The target is a metallophosphoesterase from the archaeal family Sulfolobaceae. Its site consists largely of hydrophobic strands, bordered by loops and helices.

Target sequence: MQVVGLGDVECPQHIINFKGILGEMEGITARKYLETNNLIITKLLDLSSDFSTPFVIVHEPPYGVGTGKILNVNVGSRLTRSRILAYRPKVVFHGHSEVQREVYFNETKVISIGSGFLGQFVIYQGEGKYIYINLND

Starting minibinder, 87 residues: QNEIDLSKLSKKELKLMQRIIEIAIKVAKKVDKKLKKKAKKSGKSSVFVVPLMAFPGYTVIITIEDGIITIEIIDENGNVLTIILPN

Predicted structure:
């Protein structure tokens, strides 16, 4: 397994077919390489981090929604909250929380993925459909 | 698009990254195995799913399509580390 062979620091150069998948794809050659090798999956583009699609993933929970908890203390980002209010996405997935939880904030469904270290994650199935997974249940 | 520059990570951050990669690969393989079992039962040729995982300072997006597993680890600035697993 190549991951086992990464060693401490210097193995990352084995990651070679990754450029241009997210964000701005400026070079036509880079795009064509990714498309020709089936490395661009267009349905991934319905999930965005810049709120450009209705289904959003961000790092921090929105302030005051109740989905962000660290050591039983509510946490949240006022910036994330403001962007949700401005863009009105359908679903927002976020991290930075030790609880898996979903709450409606106005018409936006806000979902805490939970922590991968706690065996918690979400399987996104496209078009706003998802399943919660907790490996410790 | 910017790549995560692993040469700029501290020893602790590199150990965190290694553990995130290990967990992400284990999850990706488990989900891929379940998808292959479901595809065989239903007769469908492909299934599109994206496991989403969160870690301190990183978000992980795992894309599984037609047996190709792509793992994208994204830091808070949007820099990406991509791992592609064959078959």
């Amino acid at each position: 397994m190549q991951v086992v062979g990464l060693g401490d620091v210097e193995c990352p150069q084995h990651i070679i077919n990754f450029k241009g998948i997210l964000g701005e794809m400026e070079g036509i050659t880079a795009r064509k390489y990714l498309e020709t090798n089936n490395l661009i999956i267009t349905k991934l583009l319905d999930l965005s981090s810049d709120f450009s699609t209705p289904f959003v993933i961000v790092h921090e929970p929105p302030y005051g929604v109740g989905t962000g908890k660290i050591l039983n203390v509510n946490v949240g980002s006022r910036l994330t909250r403001s962007r949700i209010l401005a863009y009105r996405p359908k679903v927002v997935f976020h991290g930075h929380s030790e609880v898996q939880r979903e709450v409606y904030f106005n018409e936006t469904k806000v979902i805490s993925i939970g922590s991968g270290f706690l065996g918690q994650f979400v399987i996104y199935q496209g078009e706003g459909k998802y399943i919660y997974i907790n490996l410790n249940d | 698009q910017n790549e995560i520059d692993l040469s700029k990570l501290s020893k602790k951050e590199l150990k965190l990254m290694q553990r995130i990669i290990e967990i992400a690969i284990k999850v990706a393989k488990k989900v891929d195995k379940k998808l292959k079992k479901k595809a065989k039962k239903s007769g469908k040729s492909s299934v599109f799913v994206v496991p989403l995982m969160a870690f301190p300072g990183y978000t992980v997006i795992i894309t599984i399509e037609d047996g190709i597993i792509t793992i994208e680890i994204i830091d808070e600035n949007g820099n990406v580390l991509t791992i592609i697993l064959p078959n």

The binder's first strand forms backbone hydrogen bonds with target Gly116, Val122 and Tyr124, while its first helix lies against target Phe117 and Phe121. All structures and binding outcomes here are computed predictions, not laboratory measurements. Each variant is made from the best design so far, called the template, and compared with it.

## Variant 1: V49T

Binder Val49, in the first strand, rests against target Ile123. Modelling V49T suggests much poorer binding, with no dependable placement of the binder. Threonine has nearly the shape of valine, so the likely cost is a hydroxyl in a hydrophobic contact. The template keeps valine.

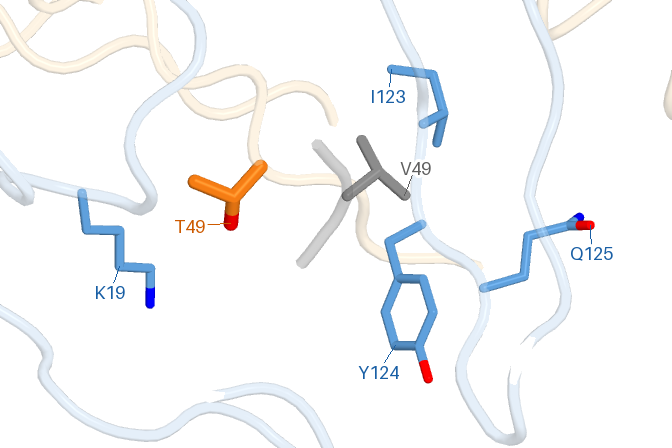
V49T with the old side chain in gray, the new one in orange, and target Lys19, Ile123, Tyr124 and Gln125 in blue. These views use one predicted model apiece and draw its polar contacts as dashes; the text follows the consensus of the predictions, so the two can differ.

## Variant 2: L52N

Binder Leu52 sits among target Leu47, Ile57, Phe93 and Tyr124, and its backbone pairs with target Val122. Think of L52N as a large downgrade to predicted binding. No reliable complex emerges, plausibly because a polar amide cannot replace leucine's close fit in this pocket. The mutation is dropped.

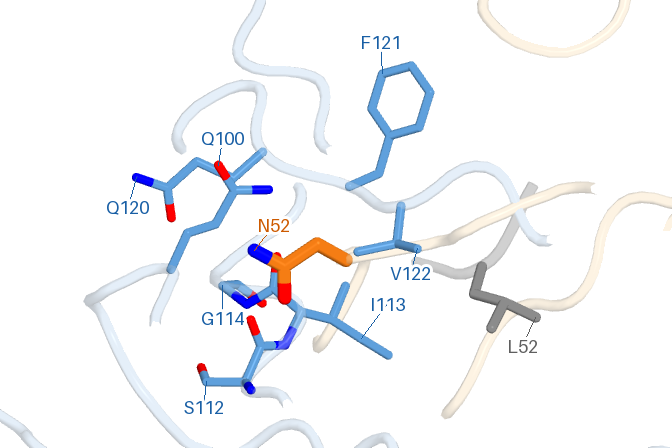
L52N overlaid on the template's pose, with target Ile113, Phe121 and Val122.

## Variant 3: F55Y

Binder Phe55, at the end of the first strand, contacts target Gly116 and Phe117. In the prediction, F55Y renders the binder far less sticky toward the target, and its position becomes uncertain. The added hydroxyl may be poorly accommodated against this loop. Phenylalanine stays.

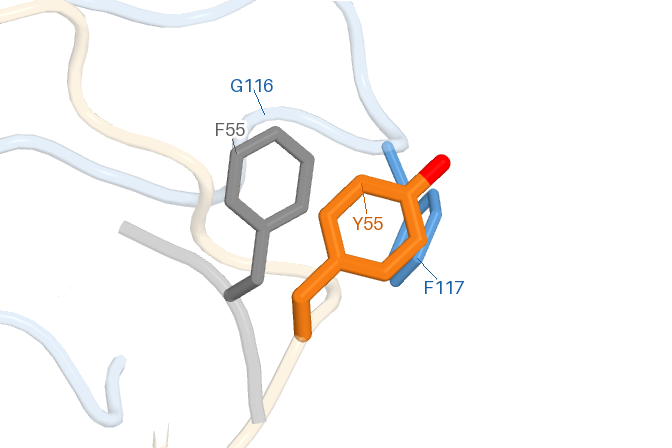
F55Y overlaid on the template's pose, with target Gly116 and Phe117.

## Variant 4: L52I

This mutation swaps binder Leu52, in the pocket around target Ile57 and Phe93, for its isomer. The model suggests that L52I leaves affinity far lower than before, and it offers no trustworthy pose. Hydrophobicity alone appears insufficient, since isoleucine branches nearer the backbone and presumably fills the pocket differently. Leucine is retained.

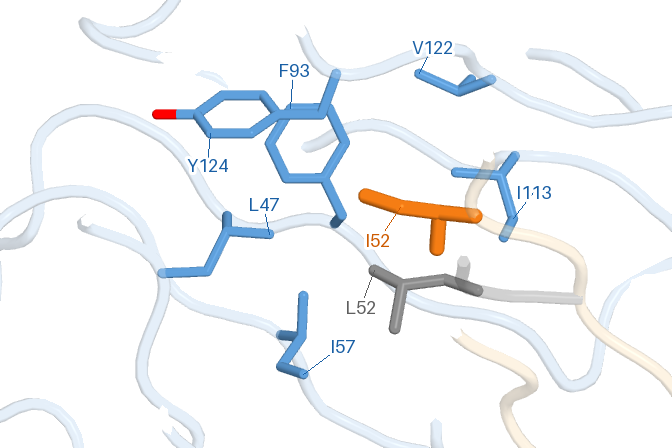
L52I with target Leu47, Ile57, Phe93 and Tyr124.

## Variant 5: L52Y+I83R

Binder Leu52 occupies the hydrophobic pocket, whereas Ile83, on the binder's fourth strand, has no lasting target contact. It seems from the prediction that L52Y+I83R binds much less strongly than the template, and neither mutation is kept. The complex is poorly defined. Tyrosine may overfill the pocket, although arginine could also contribute to the loss.

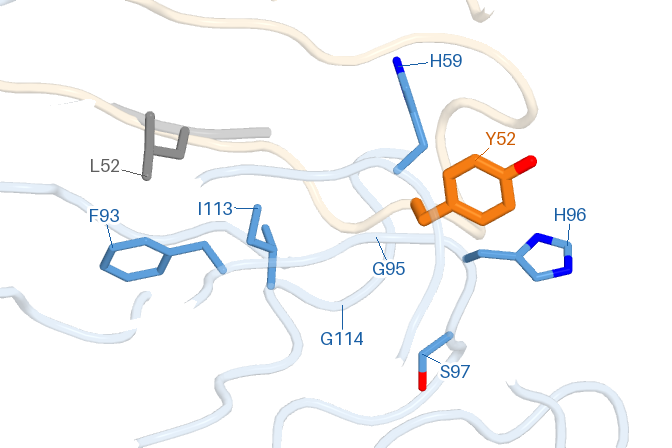
L52Y overlaid on the template's pose, with target His59, Phe93, His96 and Ile113.

## Variant 6: I23Y+E72A

In the binder, helical Ile23 leans on target Phe117, while Glu72 of the third strand makes no consistent contact. Modelling I23Y+E72A suggests far poorer binding, without a settled pose. Tyrosine might crowd the helix against the target, but its effect cannot be separated from that of alanine. Both are discarded.

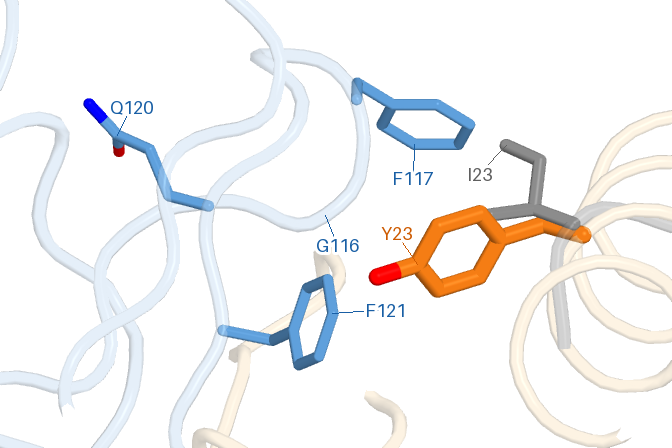
I23Y overlaid on the template's pose, with target Phe117 and Phe121.

## Variant 7: I20W

Binder Ile20 also meets target Phe117 from the first helix. Think of I20W as a severe downgrade to modelled binding. No clear docking arrangement remains, perhaps because the indole is too bulky for the space between helix and loop. The template is unchanged.

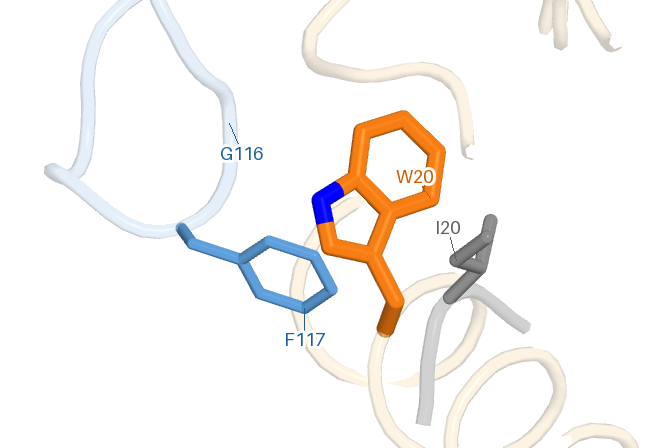
I20W overlaid on the template's pose, with target Gly116 and Phe117.

## Variant 8: T63Q

Binder Thr63 lies in a loop against target Leu44. As computed, T63Q makes the binder much less sticky and leaves its placement unresolved. A long, flexible polar side chain probably suits this hydrophobic edge less well than a compact one. Glutamine is not adopted.

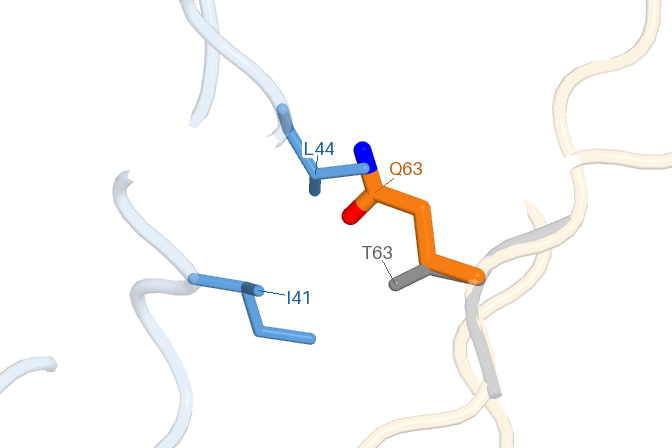
T63Q overlaid on the template's pose, with target Ile41 and Leu44.

## Variant 9: L52T

Threonine now replaces binder Leu52, which touches target Leu47, Ile57, Phe93 and Tyr124. The model suggests that L52T leaves affinity much lower, with no credible complex, so leucine stays. Together with asparagine and isoleucine, this result implies that the pocket selects for both shape and nonpolar character.

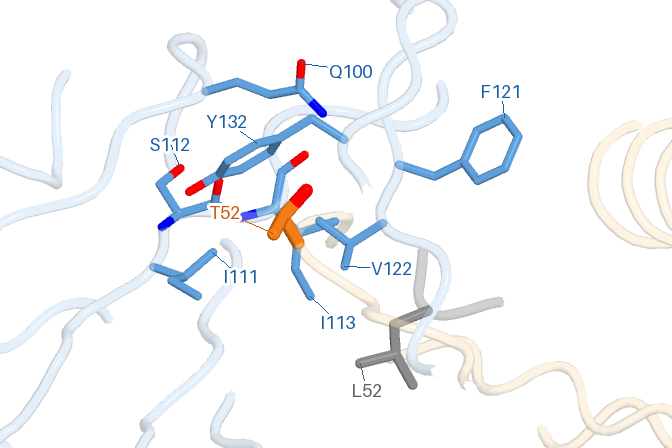
L52T overlaid on the template's pose, with target Ile113, Phe121 and Val122.

## Variant 10: L81R

Binder Leu81, on the fourth strand, has no persistent contact with the target. The L81R variant is predicted to bind far more strongly than the template, and replaces it. Arg81 makes no persistent contact either, but the pose shifts and binder Pro51 comes to rest on target Phe121. The contacts do not readily explain so large a gain. One possibility is that a charge here favors a better arrangement of the binder's own strands.

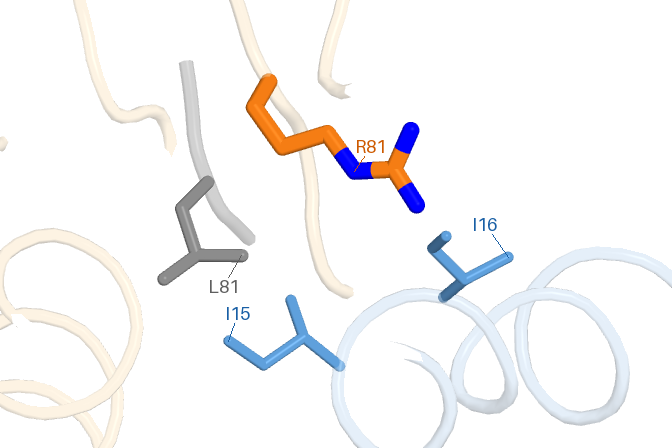
L81R with target Ile15 and Ile16.

## Variant 11: F48P

In the new template, binder Phe48 lies against target Leu45, in the loop just before the first strand. Modelling F48P suggests better binding, and the mutation is carried forward. The binder repositions, with Pro48 only grazing target Leu44. Because direct contact decreases, the benefit may come from proline stiffening the entry to the strand.

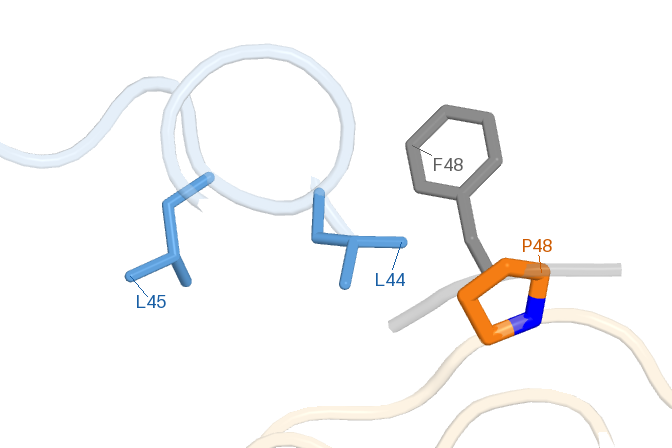
F48P with target Leu44 and Leu45.

## Variant 12: E76L

Binder Glu76, in a loop, contacts target His59 and lies near the like charge of target Glu60. Think of E76L as roughly neutral for predicted binding. Leucine keeps the histidine contact and removes the charge, and in the adjusted pose binder Ile20 meets target Phe117. The repulsion may have cost little to begin with. The template keeps glutamate.

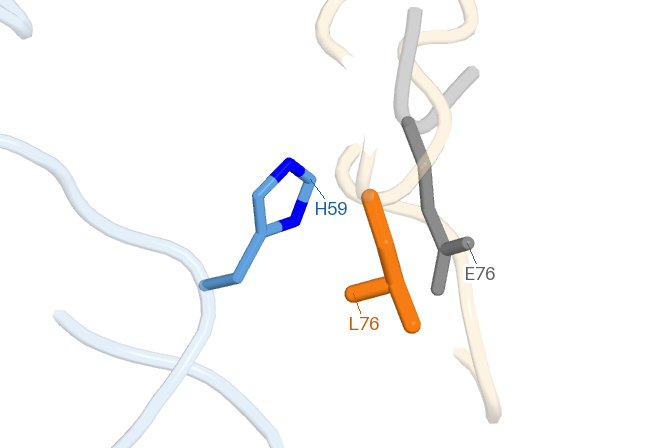
E76L with target His59.

## Variant 13: P51L+A54Y

Binder Pro51 brushes target Phe121, Val122 and Ile123. On the same strand, Ala54 contacts target Ile113 and forms a backbone hydrogen bond with target Gly116. In the model, P51L+A54Y renders the binder less sticky, and the pair is set aside.

Leu51 rests on target Phe121, and Tyr54 keeps the backbone bond while reaching target Gly95 and His96. As the pose shifts, binder Leu52 gains contacts, but binder Thr59 leaves target Ile57 and binder Asp75 loses its backbone hydrogen bond to target His59. The added bulk may displace the neighboring strands, though neither mutation can be blamed alone.

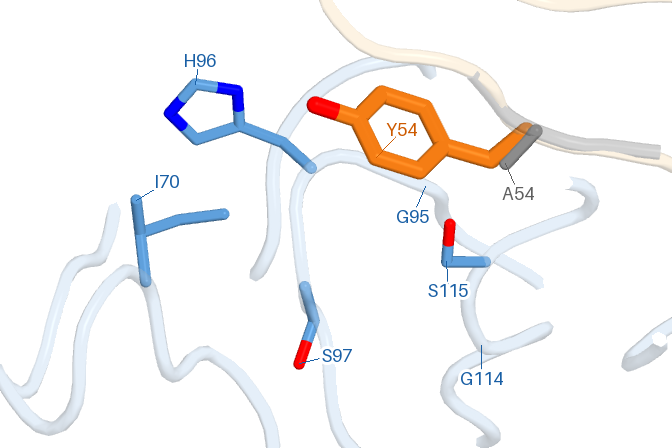
A54Y, with the template overlaid on the new pose, beside target Gly95, His96 and Ser115.

## Variant 14: Y58N

Binder Tyr58, in the second strand, makes only light contact with target His59. The model suggests that Y58N leaves affinity far lower than before, so tyrosine stays. Asparagine touches the histidine just as lightly, and the altered pose even adds contacts elsewhere, which leaves the loss unexplained. The ring may support the binder's own fold.

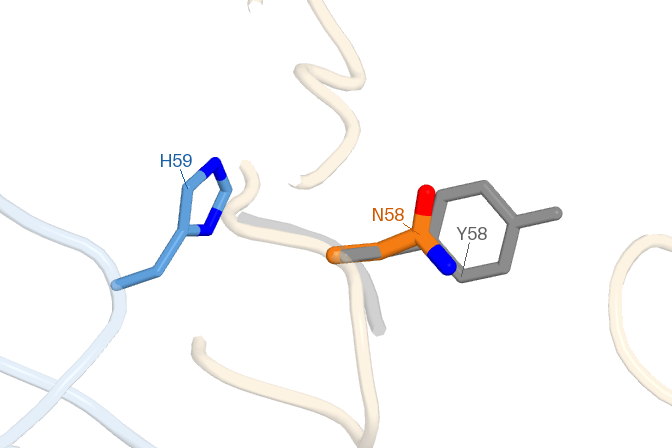
Y58N, with the template overlaid on the new pose, beside target His59.

## Variant 15: K34M+T63P

Binder Lys34, in the first helix, has no stable target contact, and binder Thr63 now only skims target Leu44. It seems that K34M+T63P binds more strongly than the template in the prediction, and both mutations are adopted. The pose moves, with Met34 still lacking a stable contact and Pro63 lightly touching target Ile41 and Leu44. Compact proline may suit this nonpolar edge, or methionine may steady the helix, but the credit belongs to the pair.

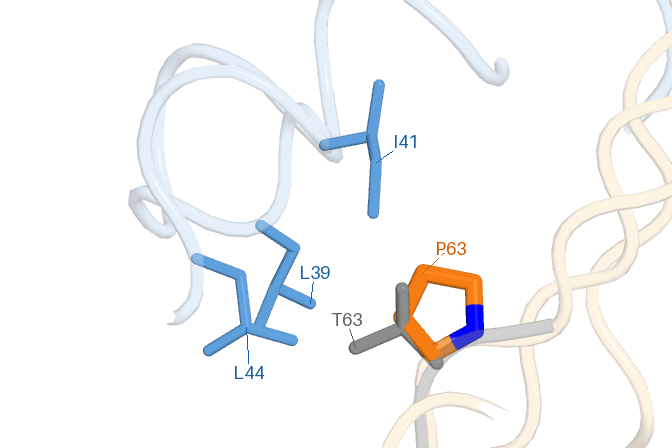
T63P, with the earlier binder overlaid on the new pose, beside target Leu39, Ile41 and Leu44.

## Variant 16: F55W

Binder Phe55 still lies against target Gly116 and Phe117. Modelling F55W suggests essentially unchanged binding, and the template stands. Tryptophan keeps both contacts. In the shifted pose, binder Glu72 gains a hydrogen bond to target Thr42, while binder Ile23 and Ala54 part from target Phe117 and Ile113, respectively. Tolerance of a larger ring hints that tyrosine's problem is its hydroxyl, although that mutation is tested on a different template.

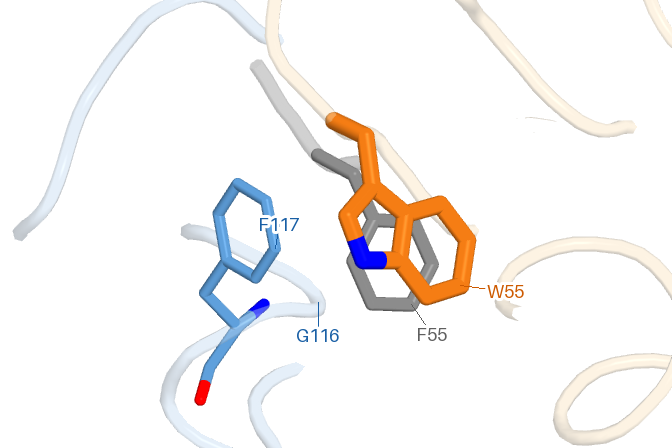
F55W with target Gly116 and Phe117.

## The resulting design

The best design overall carries K34M+F48P+T63P+L81R. It is predicted to bind far better than the starting binder, through a confidently modelled interface.

Final sequence: QNEIDLSKLSKKELKLMQRIIEIAIKVAKKVDKMLKKKAKKSGKSSVPVVPLMAFPGYTVIIPIEDGIITIEIIDENGNVRTIILPN

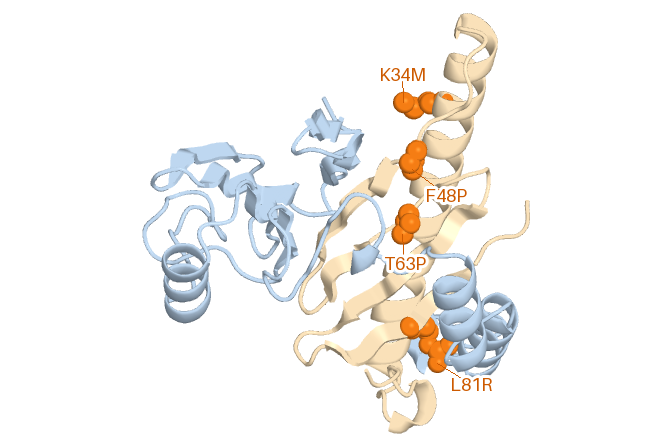
The final complex, with the target in pale blue, the binder in pale orange and the mutated side chains as orange spheres.

The predictions favor a binder whose first strand pairs through residues 50, 52 and 54 with the backbone of target Tyr124, Val122 and Gly116. Along that strand, they prefer valine at 49 against target Ile123, leucine at 52 in the pocket around target Phe93, and phenylalanine or tryptophan at 55 against target Phe117. The binder's helix adds aliphatic contacts, including Ile23 on target Phe117 and Val27 on target Phe121, while its Thr59 and Asp75 hydrogen-bond to target His59.

Around this core, the predictions favor arginine at binder position 81, proline at 48, tyrosine at 58, and Met34 together with Pro63, despite their modest or absent target contacts. They disfavor polar replacements at 49 and 52, even isoleucine at 52, tyrosine at 55, asparagine at 58, glutamine at 63 and tryptophan at 20. Added bulk at 23, 51 and 54 is also suspect, though that evidence comes only from paired mutations.